Designing a minibinder against a PAN/apple domain protein

A site that mixes exposed backbone, greasy side chains and charges of both signs poses a chemical problem: a binder must cover the nonpolar surface while finding partners for the polar groups it takes out of water. The target here, a PAN/apple domain protein from Teredinibacter turnerae, presents such a site across its strands and helices.

Target sequence: MKRLRKTVVHHVIGSLVLGLFACCSGAYAQYYEFPVLNTMGNTDLPGNDIQHYVLPSSYVGNIDLREGMCQGHCARNSNCASYTYVKPNVIDAYPHCYLKNTIPAAYSNSCCNSGSFFEADTDRAGADYRSFNSNQPRVCMDACMDESQCRAWTWVKPGIQAASGVCWLKTQWGSASPNTCCTSGRVEKGILH

Starting minibinder, 63 residues: MKKKLVVFFDYETPEGEEKYFSSEKDVKNKKEAKEFLEEALEEFMKRNGVTEITNVFMFIKRK

Backbone model:
């Protein structure tokens, strides 16, 4: 909702044509923030399914956009932490999309491509500009997308810095480092305008 | 490194059926991103007789 409303439709007269053209009027009055999706080719994330879609071929056209549909379902579902896209001709003739409320352990498997907007067990230290409590890393991502200076976020798991989880919002991507404390993510800015 | 921009949205067919679609393209800069989004949204609406698109979500794929 927030990303959609800010990005395309509601600032431009109710016509997408005028919105895109109008928003290019010099000063780039608005920059949109895009979460970065991390993809894992030939990878399965078994377990923790919360939603399942069979992706009909009639919505893909001549270019295989069906994994993009799965990614989009995850992007818009506030309970989605990861997805697995099962390729056609594995379960049946159609591809299948599984949304998950965690990021399960990854296993190599040609059946599947997987991904997440979250970086599991990853810290991105530095460049902090504010923090707040939350028990859901998605709240960190949504806050970062809403704030023009935010480029990355790190969610510190409950019980480490506070009883709740803690979101740290950052002005730079920084370097990723493995750390079980944390879930992190990146936001790309400035692509529209 | 190229960025792949993805757009995902809901729409209503002329017959009133609720559907969704996604499109994606490698883009190098703001100009290519704007051209892609114009094509992905405006041309889609024109070709399919769609007058309203809702719940638009965009994201970036990177390695």
């Amino acid at each position: 909702m927030k990303r959609l409303r800010k990005t395309v439709v509601h600032h431009v007269i109710g016509s997408l044509v005028l919105g895109l053209f109008a928003c290019c009027s010099g000063a780039y009055a608005q920059y949109y923030e895009f979460p970065v999706l991390n993809t894992m080719g030939n990878t399965d994330l078994p377990g923790n399914d919360i939603q399942h879609y069979v992706l009909p071929s009639s919505y893909v056209g001549n270019i295989d956009l069906r994994e993009g549909m799965c990614q989009g379902h995850c992007a818009r579902n506030s309970n989605c932490a990861s997805y697995t896209y099962v390729k056609p001709n594995v379960i049946d003739a159609y591809p299948h999309c599984y949304l998950k409320n965690t990021i399960p352990a990854a296993y190599s498997n040609s059946c599947c491509n997987s991904g997440s907007f979250f970086e599991a067990d990853t810290d991105r230290a530095g460049a902090d500009y504010r923090s707040f409590n939350s028990n859901q890393p998605r709240v960190c991502m949504d806050a970062c997308m809403d704030e023009s200076q935010c480029r990355a976020w790190t969610w510190v798991k409950p019980g480490i810095q506070a009883a709740s989880g803690v979101c740290w919002l950052k002005t730079q991507w920084g370097s990723a480092s493995p750390n079980t404390c944390c879930t992190s993510g990146r936001v790309e800015k400035g692509i529209l305008h | 490194m190229k960025k792949k921009l993805v757009v995902f949205f809901d729409y209503e067919t002329p017959e009133g059926e609720e559907k969704y679609f996604s499109s994606e393209k490698d883009v190098k800069n703001k100009k290519e991103a704007k051209e892609f989004l114009e094509e992905a949204l405006e041309e889609f609406m024109k070709r399919n007789g769609v007058t309203e698109i809702t719940n638009v979500f965009m994201f970036i794929k990177r390695k």

All structures here are computer models, and every effect on binding is predicted from them rather than measured.

At the start, the binder's fourth strand runs along a target strand, with binder I60 making backbone hydrogen bonds to target P35 and L37. Binder F8, Y20 and F59 lie against the target helix spanning G68 to R76. Each new design makes one or more replacements in the working design, meaning the best binder so far.

The R62G design, set against the starting sequence, is predicted to be a stronger binder. In the loop after the fourth strand, the arginine touches target V36 and W173 and forms a salt bridge with E188, but it also sits near the target's positively charged R186. Glycine gives up those contacts, and the binder shifts to make a backbone hydrogen bond from this position to target L37. Relief of repulsion and better backbone pairing probably outweigh the lost salt bridge. R62G is kept.

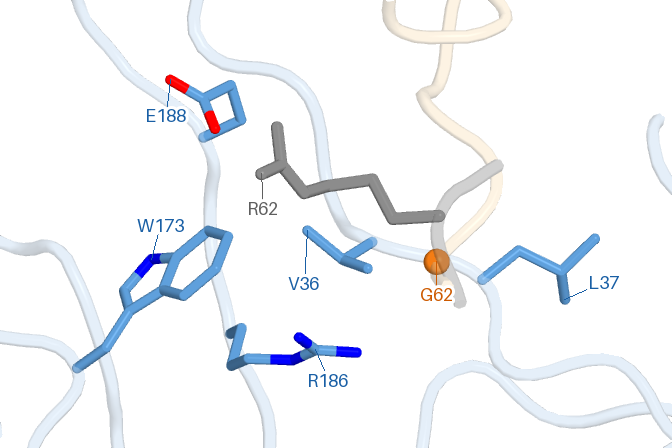
R62G beside target V36, L37, W173, R186 and E188, with the old side chain in gray, the new in orange and target residues in blue. Dashes in these pictures mark polar contacts in a single prediction; the text counts only contacts that most of the models share.

With F8L, predicted binding goes down. From the first strand, the phenylalanine ring spreads over target M69, G72, H73 and R76, whereas leucine reaches only G72. A glycine leaves a shallow hollow on a helix, and a broad ring probably covers this one better than a branched side chain can. F8 stays.

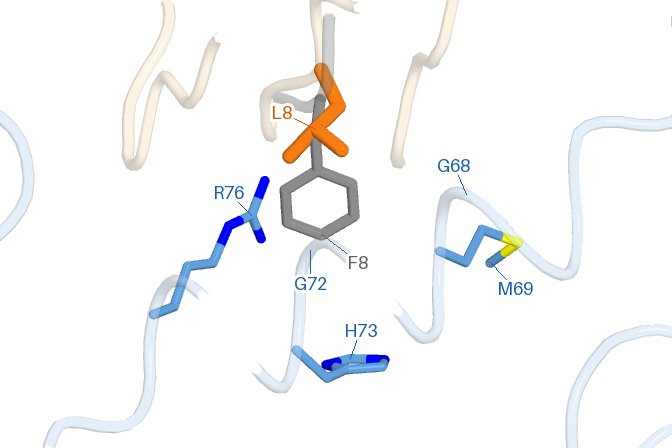
F8L against target G68, M69, G72, H73 and R76.

It seems from the models that S23D+K61T binds more strongly than the working design. Binder position 23, on the second strand, only grazes target L65 as either serine or aspartate. On the fourth strand, lysine's hydrogen bond to target Q71 gives way to threonine packing against target L37 and T39. Threonine suits strands and makes the more visible change, but neither replacement is tested alone. Both are carried forward.

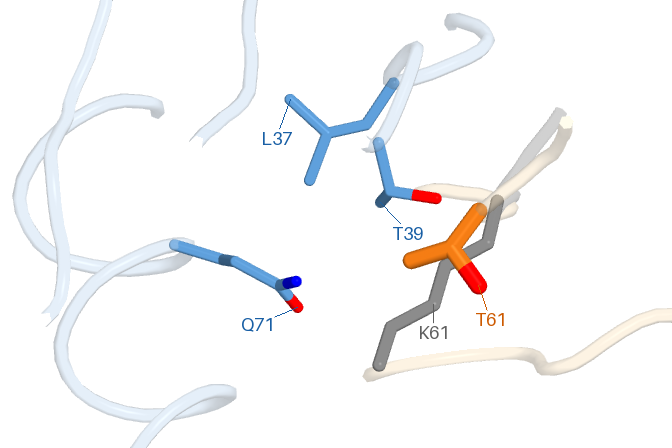
K61T near target L37, T39 and Q71.

Following Y20F, the complex is predicted to be far less stable. The second-strand tyrosine rests on target M69 and H73; without its hydroxyl, the ring keeps only M69. The binder also shifts, losing a backbone hydrogen bond between its G62 and target T39. No hydrogen bond is seen for the hydroxyl itself, so the size of the loss is only partly explained. The working design keeps Y20.

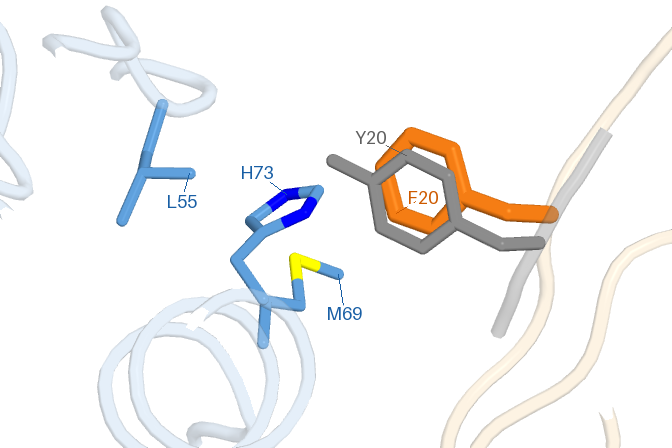
Y20F with target L55, M69 and H73.

Compared with the working design, E24L is expected to be a much weaker binder. The second-strand glutamate lies against target L65, so leucine might look like a natural partner. Yet the variant cannot be placed reliably on the target, which leaves no contacts to explain the result. E24 is retained.

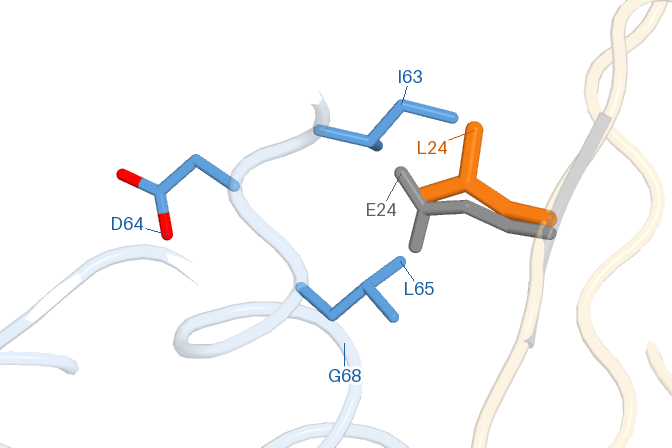
E24L near target I63, D64, L65 and G68.

With Y20F+F59W, predicted binding stays about where it is. On the fourth strand, tryptophan keeps phenylalanine's contacts with target P35, L37, Q71, G72, A75 and F117, and adds a hydrogen bond to Q71. This time binder F20 touches both target M69 and H73. Since Y20F alone is so costly, the tryptophan appears to compensate, but there is no net gain and neither replacement is adopted.

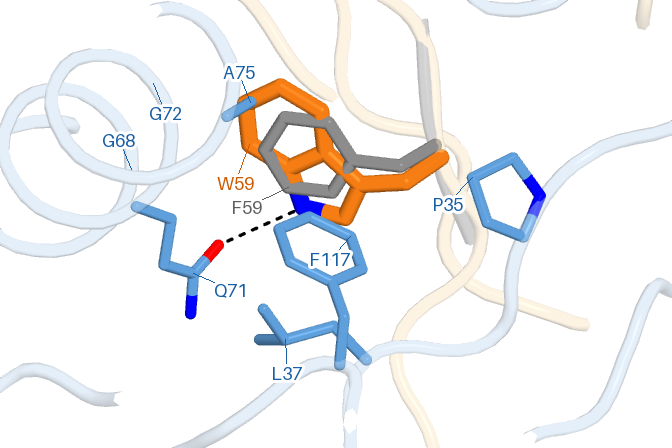
F59W among target P35, L37, Q71, G72, A75 and F117.

The models suggest that S22L+I60L binds far less strongly than the working design. On the second strand, serine touches target M69, and leucine extends to L65 and G68 as well. At binder position 60, leucine preserves the backbone bonds and the packing against target F34 and E188. However, the binder moves, and its F8 and Y20 both lose target H73. Added bulk at 22 or the loss of strand-favoring isoleucine could be responsible. Both replacements are dropped.

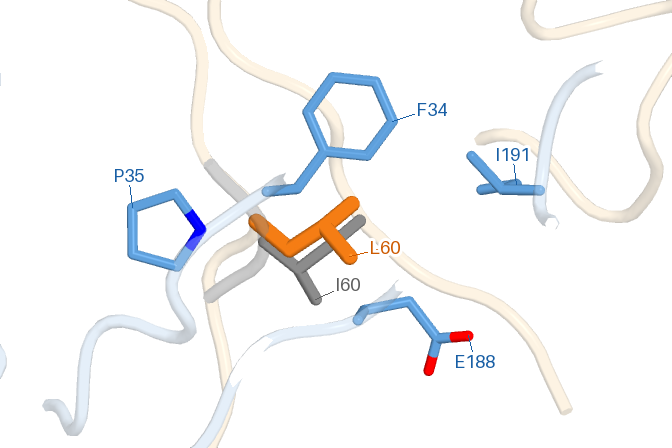
I60L beside target F34, P35, E188 and I191.

After M1S+S22D+N29L+E42R, the computed complex is much less stable. Beforehand, the binder's loop residues M1 and N29 have little or no contact with the target, its S22 touches target M69, and its helix residue E42 touches target I13. The replacements put a charge beside that methionine and reverse another in the helix, but no dependable bound structure emerges, so the cause stays open. None is kept.

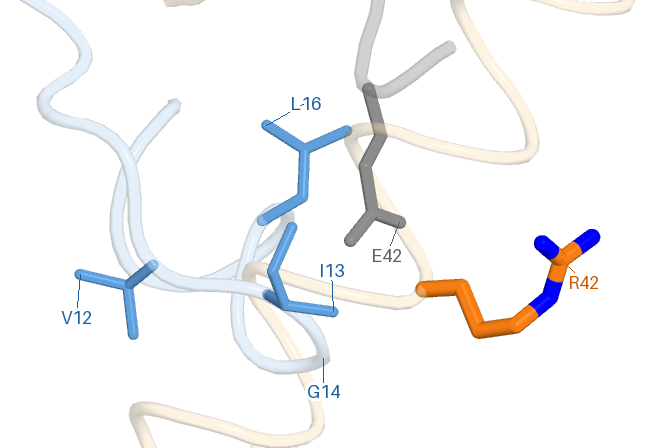
E42R, laid onto the earlier design's pose, near target V12, I13, G14 and L16.

The T51D+I53V+F57A+K-free segment is not the only way to read a design, but here the replacements are T51D+I53V+F57A+T61V, and the result is a stronger predicted binder than the working design. Binder positions 51 and 53, in a loop and the third strand, previously make little or no contact; now they form backbone hydrogen bonds with target K6 and L4, respectively. The binder's helix also gains contacts with target H10 and I13. On the fourth strand, alanine at 57 keeps target R76 but loses A75, and valine at 61 only brushes threonine's former partners. The gain may come from a new seating against the target's N-terminal segment, though no single replacement can claim it. All four are carried forward.

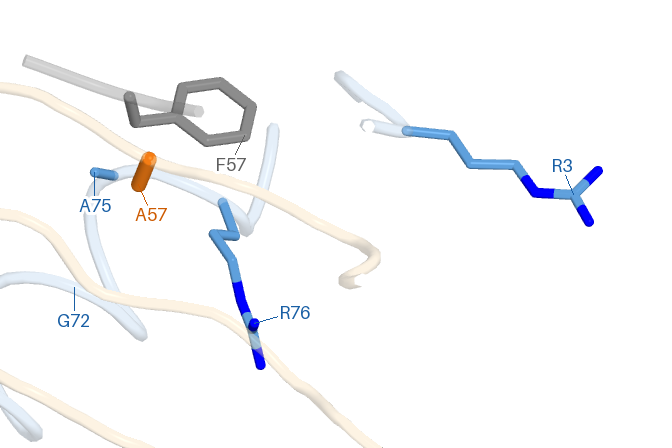
F57A with target R3, G72, A75 and R76.

With Y20W+S22A+D26L+T54E, predicted binding goes up. Tryptophan keeps tyrosine's contacts with target M69 and H73, and its larger ring system also reaches target Y53 and L55. On the third strand, glutamate at 54 adds a salt bridge to target R3, which threonine merely touches. Binder A22 still meets target M69, and binder position 26 has no lasting contact either way. Wider aromatic coverage and the charge pair are both plausible contributors. The whole set enters the working design.

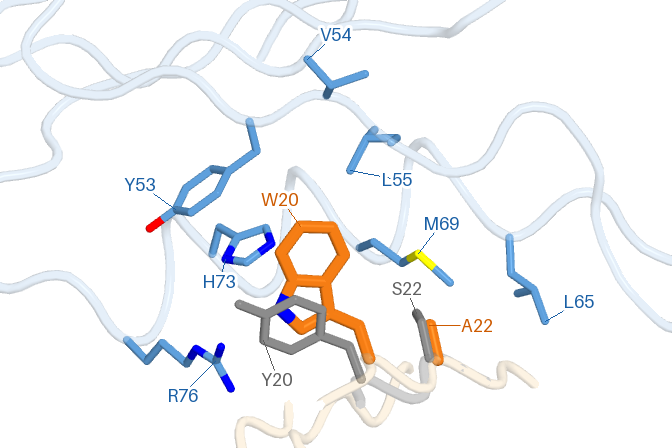
Y20W+S22A against target Y53, L55, L65, M69 and H73.

In the models, V27R appears to bind much less strongly than the working design. The second-strand valine has no lasting target contact, while arginine gains a hydrogen bond to target Y32 and a salt bridge with target E188. These attractive contacts do not explain the loss. Perhaps valine supports the binder's own fold, or removing water from arginine costs more than the new bonds repay. V27 stays.

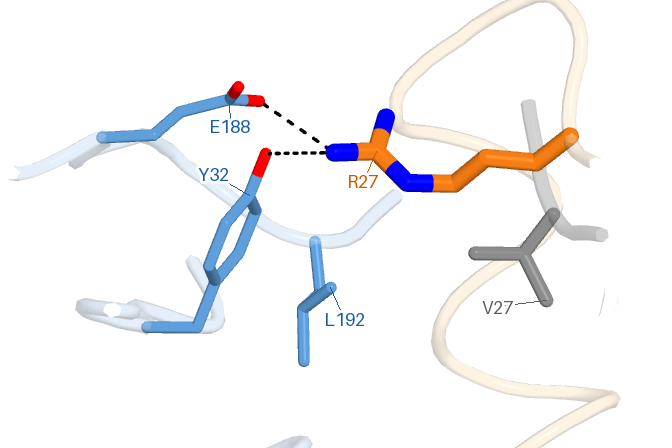
V27R near target Y32, E188 and L192.

Following W20F+V56L, the modelled complex is far less stable. Phenylalanine holds on to target M69 and H73 but no longer reaches Y53 or L55. In the loop before the fourth strand, leucine keeps valine's contact with target L4 and adds Y31, while neighboring binder N55 loses its backbone hydrogen bond to target R76. The smaller ring is a reasonable suspect, although V56L may share the blame. Both are set aside.

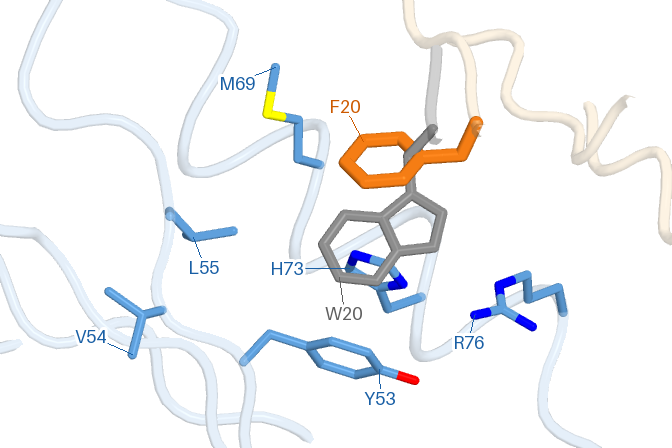
W20F with target Y53, L55, M69 and H73.

Set against the working design, F8L+D10S+K28A+N55I is predicted to be a far weaker binder. Leucine at 8 touches only target G68, abandoning the ring's footprint. Serine at 10 loses the first strand's salt bridge to target R76, and isoleucine at 55 trades hydrogen bonds with target K2 and R76 for packing against L4 and Y31. Alanine at 28, in a loop, merely skims target I191 and L192. As the binder shifts, its E18 pairs with target R76, apparently without making up for the losses. The working design is unchanged.

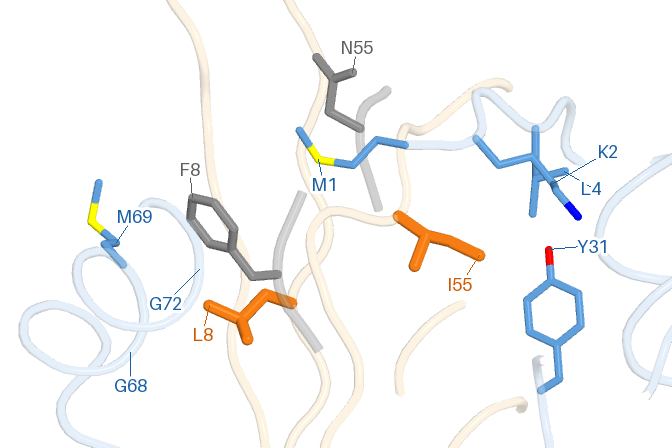
F8L+N55I with target K2, L4, Y31, G68, M69 and G72.

With F8H, computed binding falls steeply. Histidine still touches target M69, G72 and R76, and even hydrogen bonds to R76, but it loses H73, and binder W20 loses target Y53. Together with F8L, this suggests that the position needs a side chain that is both broad and nonpolar. Phenylalanine remains.

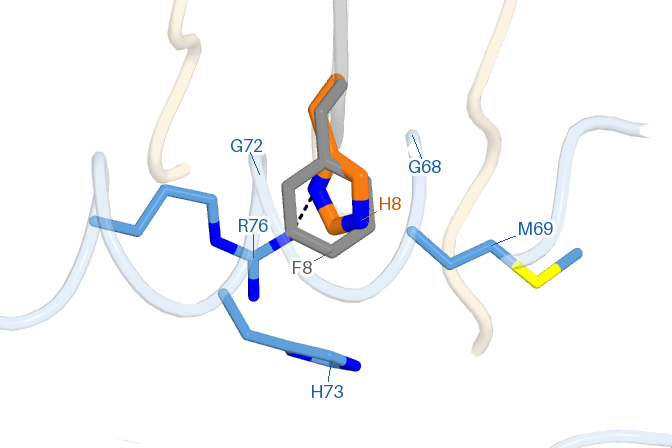
F8H against target M69, G72, H73 and R76.

It seems that K3L+A22I+K28V+F59L binds, in the models, about as strongly as the working design. On the first strand, leucine at 3 exchanges a salt bridge with target E188 for nonpolar contact with target I191 and L192, which valine at 28 also grazes. Isoleucine at 22 reaches beyond target M69 to L65 and G68, and leucine at 59 keeps all its predecessor's partners except target G72. Binder W20 leaves target Y53, L55 and H73 for V60. Gains and losses may cancel, and the set is not adopted.

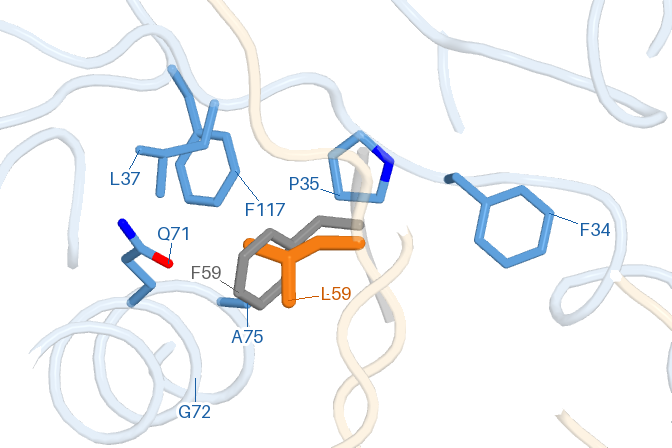
F59L among target P35, L37, Q71, G72, A75 and F117.

After A22L+L37D+E42A+D51T, the complex is expected to be much less stable. Leucine at 22 again adds target L65 and G68. In the binder's helix, aspartate at 37 loses leucine's contact with target I13, and alanine at 42 loses target V9 and the hydrogen bond to H10. Threonine at 51 gives up the backbone bond to target K6. A loosened hold on the target's N-terminal segment is a likely cause, though the effects cannot be separated. None is retained.

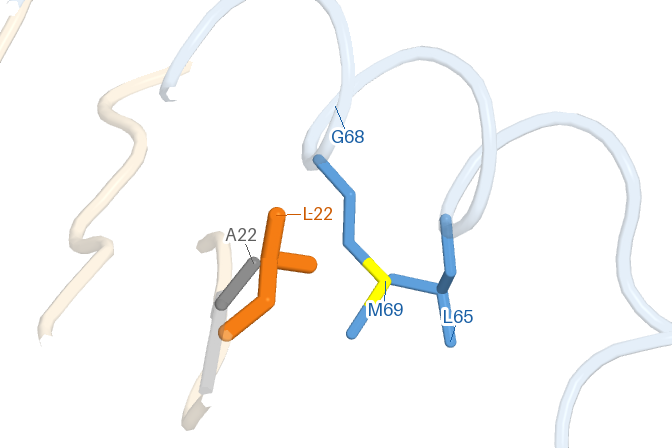
A22L beside target L65, G68 and M69.

The best design overall is therefore Y20W+S22A+S23D+D26L+T51D+I53V+T54E+F57A+K61V+R62G. Its interface is modelled with confidence, and it is predicted to bind far more strongly than the starting design.

Final sequence: MKKKLVVFFDYETPEGEEKWFADEKLVKNKKEAKEFLEEALEEFMKRNGVDEVENVAMFIVGK

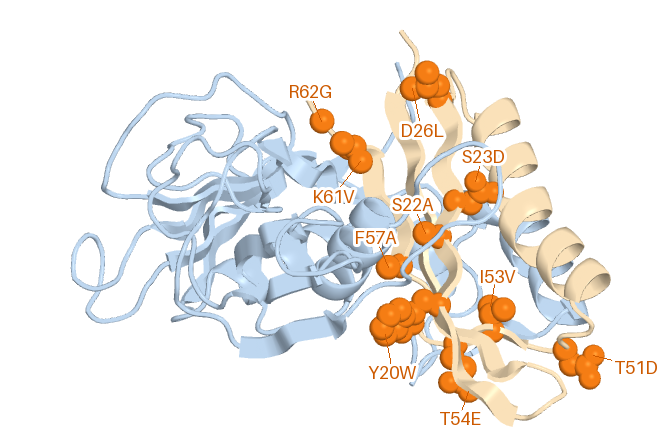
The whole final complex, with the target in pale blue, the binder in pale orange and side chains that differ from the start as orange spheres.

The predictions favor a binder that covers the target helix around M69, G72 and H73 with large rings: phenylalanine at binder position 8 and tryptophan at 20, with D10 nearby to pair with target R76. Binder position 59 suits a hydrophobic side chain, with tryptophan and leucine each tolerated in combination with other replacements. Backbone pairing is favored too, from binder I60 and G62 to the target strand around L37, and from binder D51, V53 and N55 to the target's N-terminal segment. In the best design, binder E54 pairs with target R3, while binder L37 and E42 hold the target helix bearing H10 and I13.

On the binder, the predictions disfavor leucine or histidine at 8, arginine at 27 or 62, leucine at 24, and an uncompensated phenylalanine at 20. A small residue is the safer choice at 22, where leucine appears only in losing combinations, although isoleucine is tolerated in another. Above all, they caution against counting a new hydrogen bond or salt bridge as a gain without asking what it costs.